The target is the DUF6933 domain-containing protein from Paenibacillus sp. MMS18-CY102.

Target sequence: MLMFRFTKTLMKDMKATPVENEKIPLLYSWHANIIKLNNRKHIIFINDRSRLCVIIDGVRSSQLNVLKDKFRAALTEYLLSEGVQAQAIESYFQPGTEWLIAKTNSRSVRSSMTEFYLYAKHLEREYDNNHERMKSLNRLIFKPIDYYEPRNVFKEEIAKLQTVK

Starting minibinder: NEKEKLKKKIKKKLKKELEKFDEENKHLPPEEHFIERVNLARVMLYAYMLELPEEYREVFKEIKKEIDDAADDDDLDSVLN

Predicted complex (target, then binder):
Amino acid sequence: MLMFRFTKTLMKDMKATPVENEKIPLLYSWHANIIKLNNRKHIIFINDRSRLCVIIDGVRSSQLNVLKDKFRAALTEYLLSEGVQAQAIESYFQPGTEWLIAKTNSRSVRSSMTEFYLYAKHLEREYDNNHERMKSLNRLIFKPIDYYEPRNVFKEEIAKLQTVK
Amino acid sequence: NEKEKLKKKIKKKLKKELEKFDEENKHLPPEEHFIERVNLARVMLYAYMLELPEEYREVFKEIKKEIDDAADDDDLDSVLN
């Protein structure tokens, strides 16, 4: 089960109705917002556990299924480029698991998301595509994850999924 | 020693950028001015970090921690001096 916690702005843009806040492991929970890079709409996702960022091009209003497909593709491509095995990525997405939309619920994750946006905006012209943005931005360091890099925290967490049957 | 020398060099560059910001934004309300100073310090630090070899990352972690702690204490200048 994946939880996507939309800001008010993104919730309205996607015409989504939030579900009640359910308890879910933070590795499967992401905060998301609309951002503007190079004068074009993008959507940034920040993992609640690791602060890993995923950035995709914006989608048309209310096209939630397209957004979900783009998120999965972007995260999969990124994780492969970081050396994560395809089996671990498949395990993370757990085929057939429903994707839930909820409101934001963490000042700490929102603060990290604001910081990511400042960096992404400052560097908006430095990268040819979102994959290269993610390769750079996930090397950043954040206080809530003890100044480790998001990429390494996420990889460590996903590796734990492979150790138990 | 080499690590401390690099740390001082980076802090000096950050201080110069913050001084330029202060001159260009003298009329910002105090609270907004402080927020924007912290934001600029973080962005400039990351720009430097991304341009340097990975062996220097520990220096950037130390500076980032100092900036974050100073932001919590509302005293960015004590870190950069």
């Amino acid at each position: 089960m994946l939880m996507f916690r939309f800001t008010k702005t993104l919730m309205k843009d996607m015409k989504a109705t939030p579900v009640e806040n359910e308890k879910i492991p933070l590795l499967y929970s992401w905060h998301a917002n609309i951002i503007k890079l190079n004068n074009r709409k993008h959507i940034i996702f920040i993992n609640d556990r690791s602060r890993l960022c995923v950035i995709i091009d914006g989608v048309r209003s209310s096209q939630l299924n397209v957004l979900k497909d783009k998120f999965r593709a972007a995260l999969t491509e990124y994780l492969l480029s970081e050396g994560v095995q395809a089996q671990a990525i498949e395990s993370y997405f757990q085929p057939g698991t429903e994707w839930l939309i909820a409101k934001t619920n963490s000042r700490s994750v929102r603060s990290s998301m604001t910081e990511f946006y400042l960096y992404a905006k400052h560097l908006e012209r430095e990268y040819d595509n979102n994959h290269e943005r993610m390769k750079s931005l996930n090397r950043l360091i954040f206080k809530p994850i003890d100044y480790y890099e998001p990429r390494n925290v996420f990889k460590e967490e996903i590796a734990k999924l492979q150790t138990v049957k | 020693n080499e690590k401390e020398k690099l740390k001082k060099k980076i802090k000096k560059k950050l201080k110069k950028e913050l001084e330029k910001f202060d001159e260009e934004n003298k009329h910002l309300p105090p609270e907004e001015h402080f927020i924007e100073r912290v934001n600029l310090a973080r962005v400039m630090l990351y720009a430097y970090m991304l341009e340097l070899p990975e062996e220097y990352r520990e220096v950037f972690k130390e500076i980032k921690k100092e900036i974050d702690d100073a932001a919590d204490d509302d005293d960015l200048d004590s870190v950069l001096n």

All structures and outcomes here are computed predictions, with no binding measurements behind them.

## Round 1: K64I

Binder residue K64, in helix 3, forms a salt bridge with target E115 and packs against target I141 and Y147. With K64I, predicted affinity decreases sharply. Isoleucine keeps both packing contacts but cannot pair with the glutamate, which suggests that the lysine's charge matters beyond its hydrocarbon stem. The starting design remains the reference.

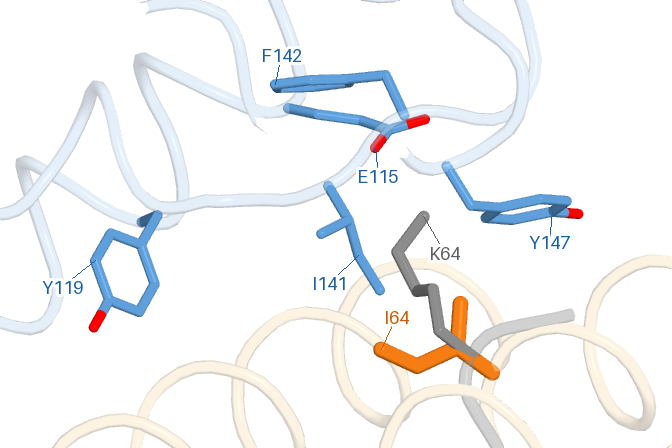
K64I near target E115, Y119, I141, F142 and Y147, with the old side chain in gray, the new one in orange and target residues in blue. Throughout, dashed lines are the polar contacts of just the one model drawn; a bond that most other predictions lack is treated as absent in the text.

## Round 2: D69M

Further along helix 3, D69 makes a salt bridge with target K143. The edit D69M is predicted to be neutral. Methionine finds no lasting contact with the target, so this ion pair appears dispensable. The reference keeps D69.

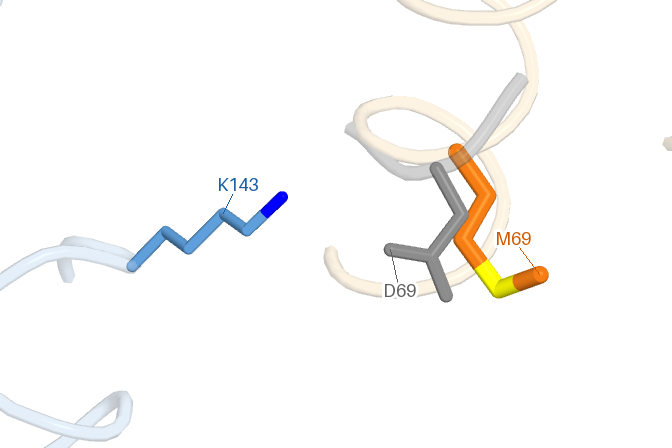
D69M beside target K143.

## Round 3: M49R

M49R replaces a helix 2 methionine that rests against target L140. Predicted affinity is essentially unchanged. The arginine gives up that packing for a hydrogen bond to the backbone of target R139 and a salt bridge with target E149, while binder E54 loses its bridge to target R151. Gains and losses may simply cancel, and the edit is not kept.

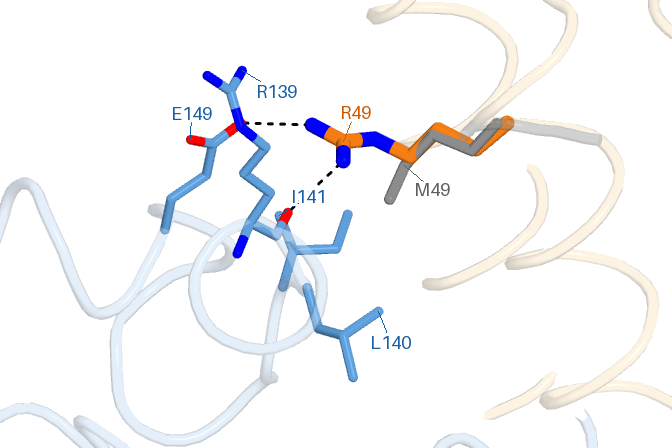
M49R with target R139, L140, I141 and E149.

## Round 4: R57Y

R57, in helix 3, pairs with target E149. It also lies against target R139 and hydrogen-bonds to its backbone, bringing two positive charges close together. R57Y leaves the calculation indifferent. Tyrosine instead packs against target I141 and hydrogen-bonds to the backbone of target Y147. Relief from repulsion and these new contacts plausibly offset what is lost. R57 stays.

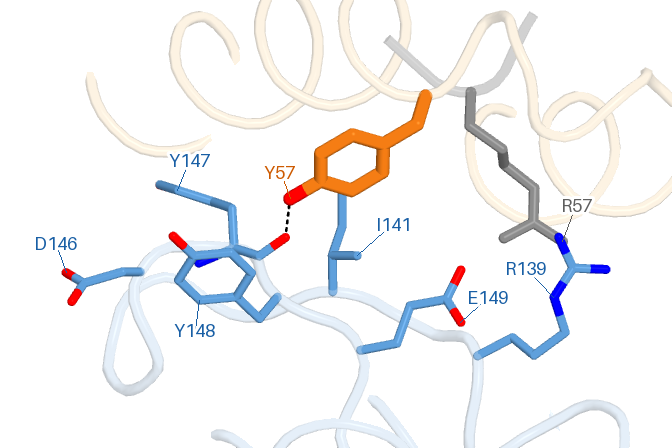
R57Y among target R139, I141, D146, Y147, Y148 and E149.

## Round 5: K64E

K64E reverses the charge of the lysine that pairs with target E115 and lies against I141 and Y147. The edit is strongly disfavored by the calculation. The binder cannot be placed reliably, so there are no new contacts to interpret. A glutamate here would likely repel E115, and together with round 1 this points to a need for positive charge. The reference is unchanged.

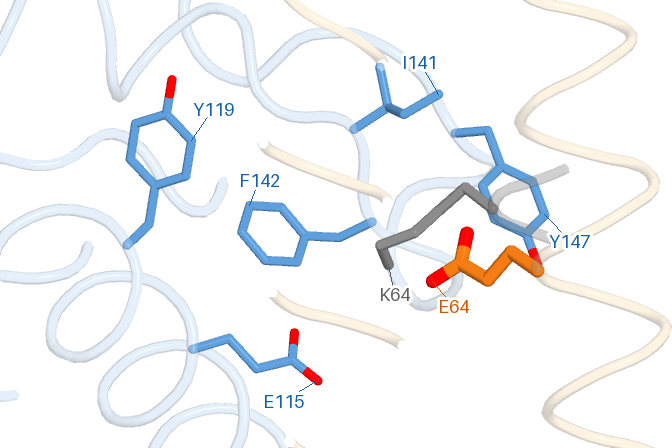
K64E with target E115, Y119, I141, F142 and Y147.

## Round 6: F60I

F60, in helix 3, only grazes target I141. With F60I, the modelled interface improves. Isoleucine is just as marginal to the interface, so its own contacts do not explain the result. Elsewhere, binder Y46 gains a hydrogen bond to target E115 and binder L50 reaches target Y119, while R42 leaves Y119 and E54 loses its bridge to R151. The smaller side chain may let the helices settle differently. This design becomes the reference.

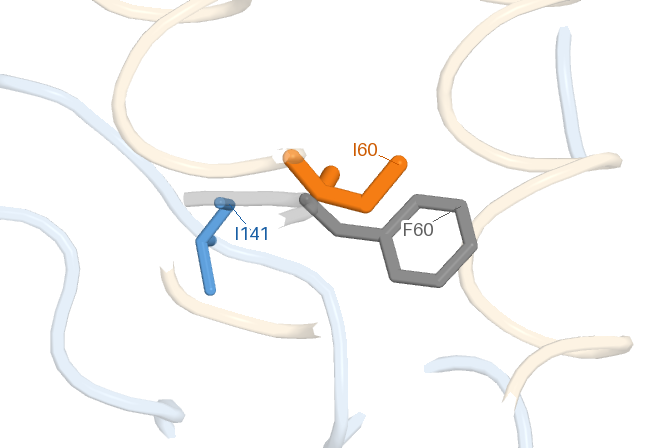
F60I next to target I141.

## Round 7: D68N

D68, in helix 3, packs against and hydrogen-bonds to target Y147, and sits near the like-charged target E115. D68N removes the charge with little change in shape. The predicted effect is strongly negative.

Asparagine keeps the hydrogen bond but loses the packing. Binder R42 also loses a salt bridge with E115, and binder Y46 shifts its hydrogen bonds from E115 and the I141 backbone to target S136. The aspartate may help organize this network, so a nearby like charge is not necessarily a defect. D68 is retained.

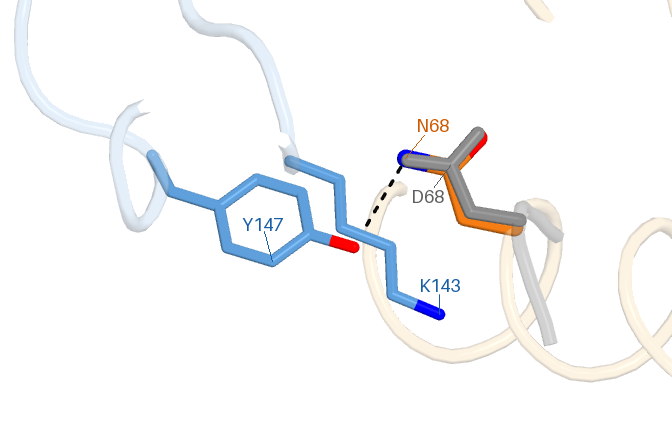
D68N with target K143 and Y147.

## Round 8: L50F

In the reference, L50 of helix 2 touches only target Y119. On making L50F, predicted affinity increases. The phenylalanine keeps that contact and extends to target S136, R139 and L140. Its broad ring probably covers surface that leucine cannot reach. The reference now carries F60I and L50F.

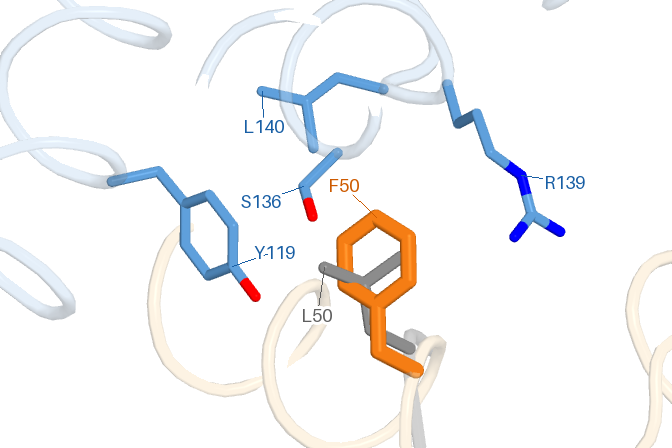
L50F with target Y119, S136, R139 and L140.

## Round 9: D72E

D72E lengthens a binder loop residue that forms a salt bridge with target K143. The predicted effect is negligible. Glutamate makes the same bridge, presumably because these flexible side chains can absorb one extra methylene group. The edit is not carried forward.

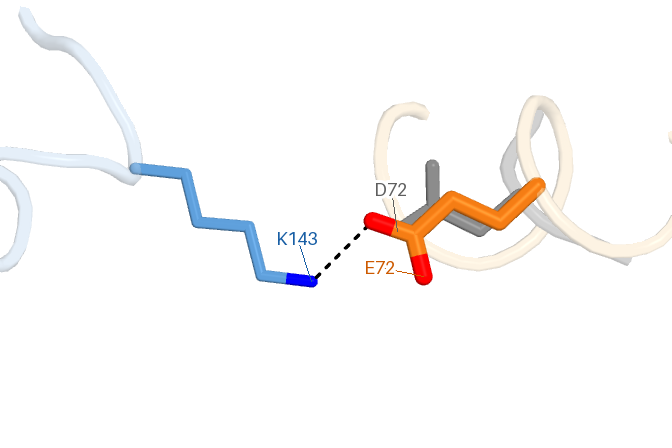
D72E beside target K143.

## Round 10: R42N

R42, in helix 2, both packs against target E115 and forms a salt bridge with it. R42N is predicted to be deleterious. The short, uncharged asparagine hardly reaches E115, and binder K64 loses a hydrogen bond to the backbone of target I141. Loss of reach, charge or both could be responsible. The reference keeps its arginine.

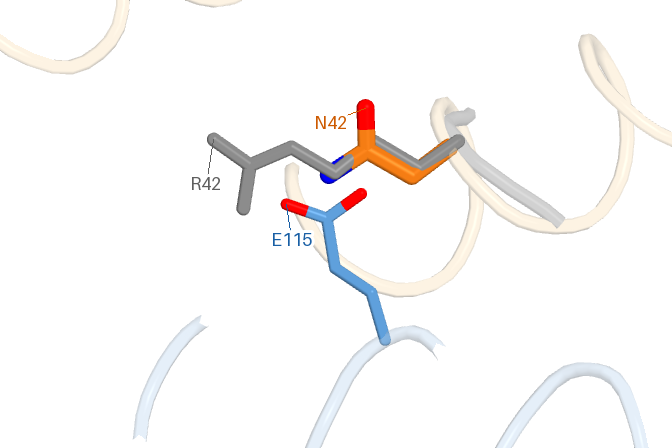
R42N near target E115.

## Round 11: R42L

R42L puts a hydrophobic side chain in place of the same arginine, the one lying against and paired with target E115. The modelled interface deteriorates markedly. Leucine still packs against E115, as binder Y46 now does, but the salt bridge is gone and binder V43 loses contact with target Y119.

Both replacements of R42 remove the charge, which is the likely common cause. Leucine may fare worse because it crowds a carboxylate without offering a polar partner. R42 again stays.

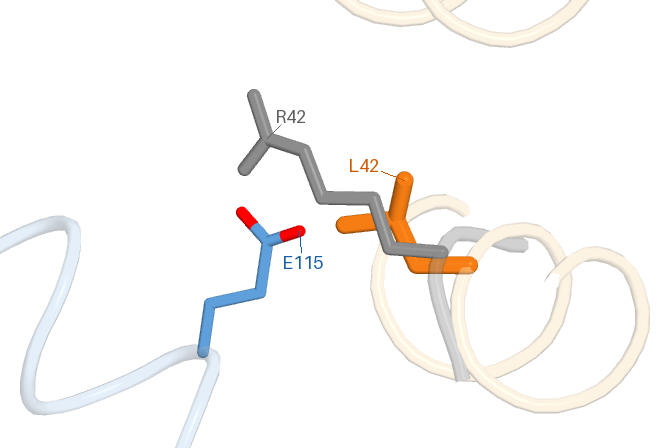
R42L near target E115.

## Round 12: V43L

V43, in helix 2, nestles against target L118, Y119 and H122. V43L is disfavored by the calculation. Leucine touches the same residues, but binder F50 loses contact with target S136. The extra bulk may nudge helix 2 out of its best position. The reference is unchanged.

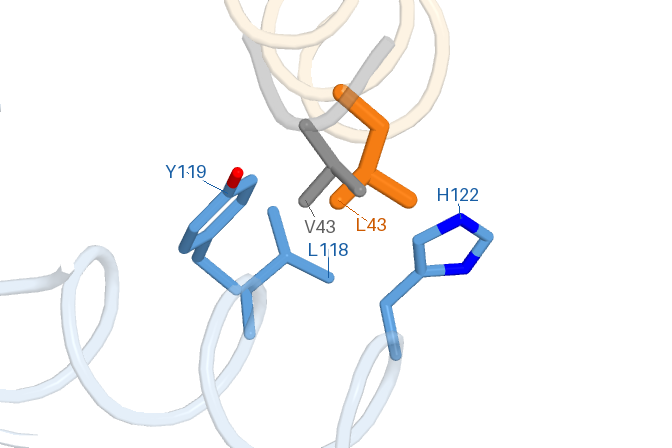
V43L with target L118, Y119 and H122.

## Round 13: Y46L

Y46, in helix 2, packs against target Y119 and L140 and hydrogen-bonds to target E115 and the I141 backbone. Y46L is predicted to be neutral. Leucine preserves the packing but neither hydrogen bond, and binder F50 and D72 lose their respective contacts with target S136 and K143. Hydrophobic contact thus seems to be the main job of this position. The reference retains Y46.

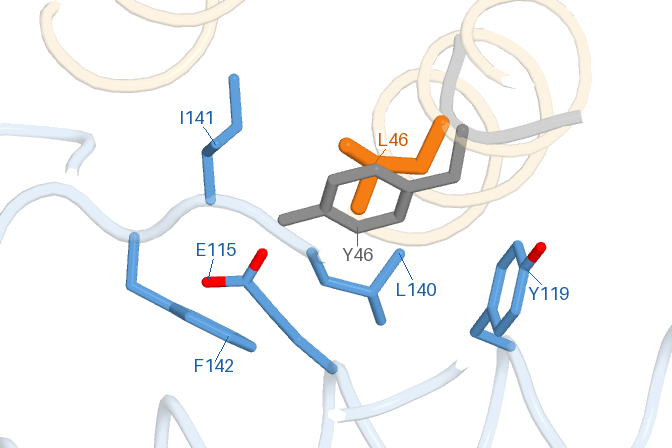
Y46L among target E115, Y119, L140, I141 and F142.

## Round 14: K65E

K65E reverses the charge of a helix 3 lysine that leans on target Y147. Predicted affinity holds steady. Glutamate packs against the same tyrosine, probably through its hydrocarbon stem. Unlike its neighbor K64, this lysine has no salt bridge with the target to lose. The edit is not kept.

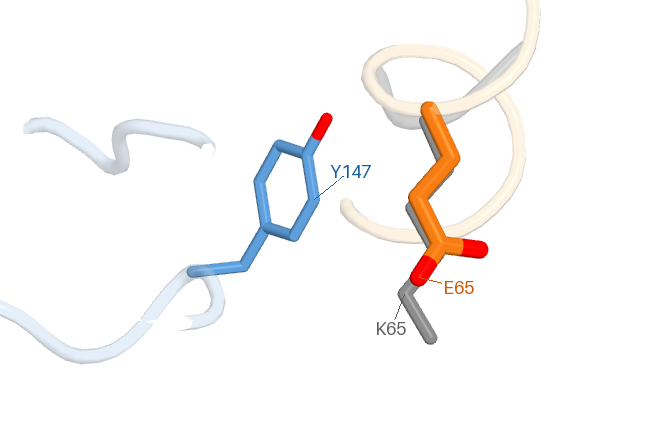
K65E beside target Y147.

## Round 15: V43T

V43T swaps a methyl group for a hydroxyl on the valine that contacts target L118, Y119 and H122. The predicted effect is positive. Threonine keeps Y119 and H122 but no longer packs against L118, and binder D72 loses its bridge to target K143.

No new hydrogen bond to the target appears, so the contacts leave the gain unexplained. Taken with round 12, the result suggests a preference for a compact side chain, perhaps a somewhat polar one. This design becomes the reference.

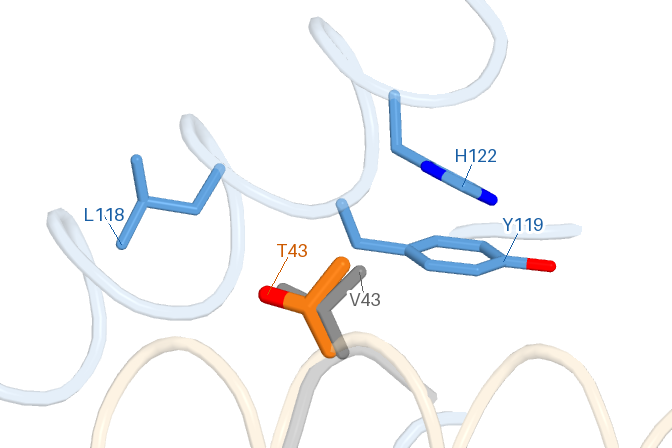
V43T with target L118, Y119 and H122.

## The resulting design and what the predictions favor

The best design overall combines F60I, L50F and V43T. The calculation strongly favors it over the start and models its interface with confidence.

Final sequence: NEKEKLKKKIKKKLKKELEKFDEENKHLPPEEHFIERVNLARTMLYAYMFELPEEYREVIKEIKKEIDDAADDDDLDSVLN

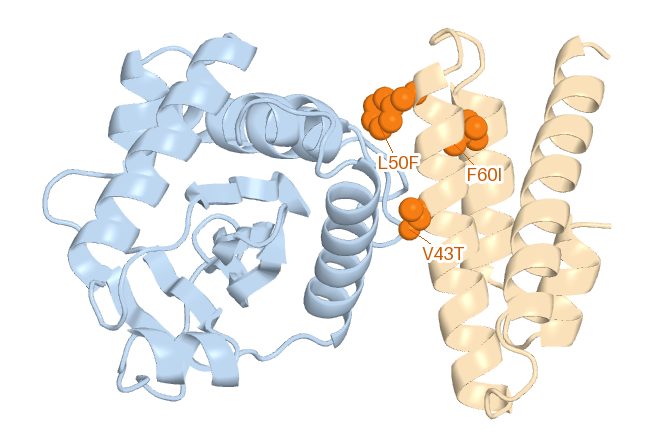
The final complex, with the target in pale blue, the binder in pale orange and side chains that differ from the start as orange spheres.

The predictions favor positive side chains at binder positions 42 and 64, both paired with target E115, and an aspartate at 68 against target Y147. Over target Y119 and L140, they favor hydrophobic packing: phenylalanine at 50, and either tyrosine or leucine at 46. Position 43, facing target Y119 and H122, does best with a compact threonine, while isoleucine is preferred to phenylalanine at the barely contacting position 60.

Binder positions 49, 57, 65, 69 and 72 tolerate the replacements tried, and neither salt bridge to target K143 appears essential on its own. The changes to avoid, according to the predictions, are removing the positive charge at 42 or 64, neutralizing D68 and enlarging the side chain at 43.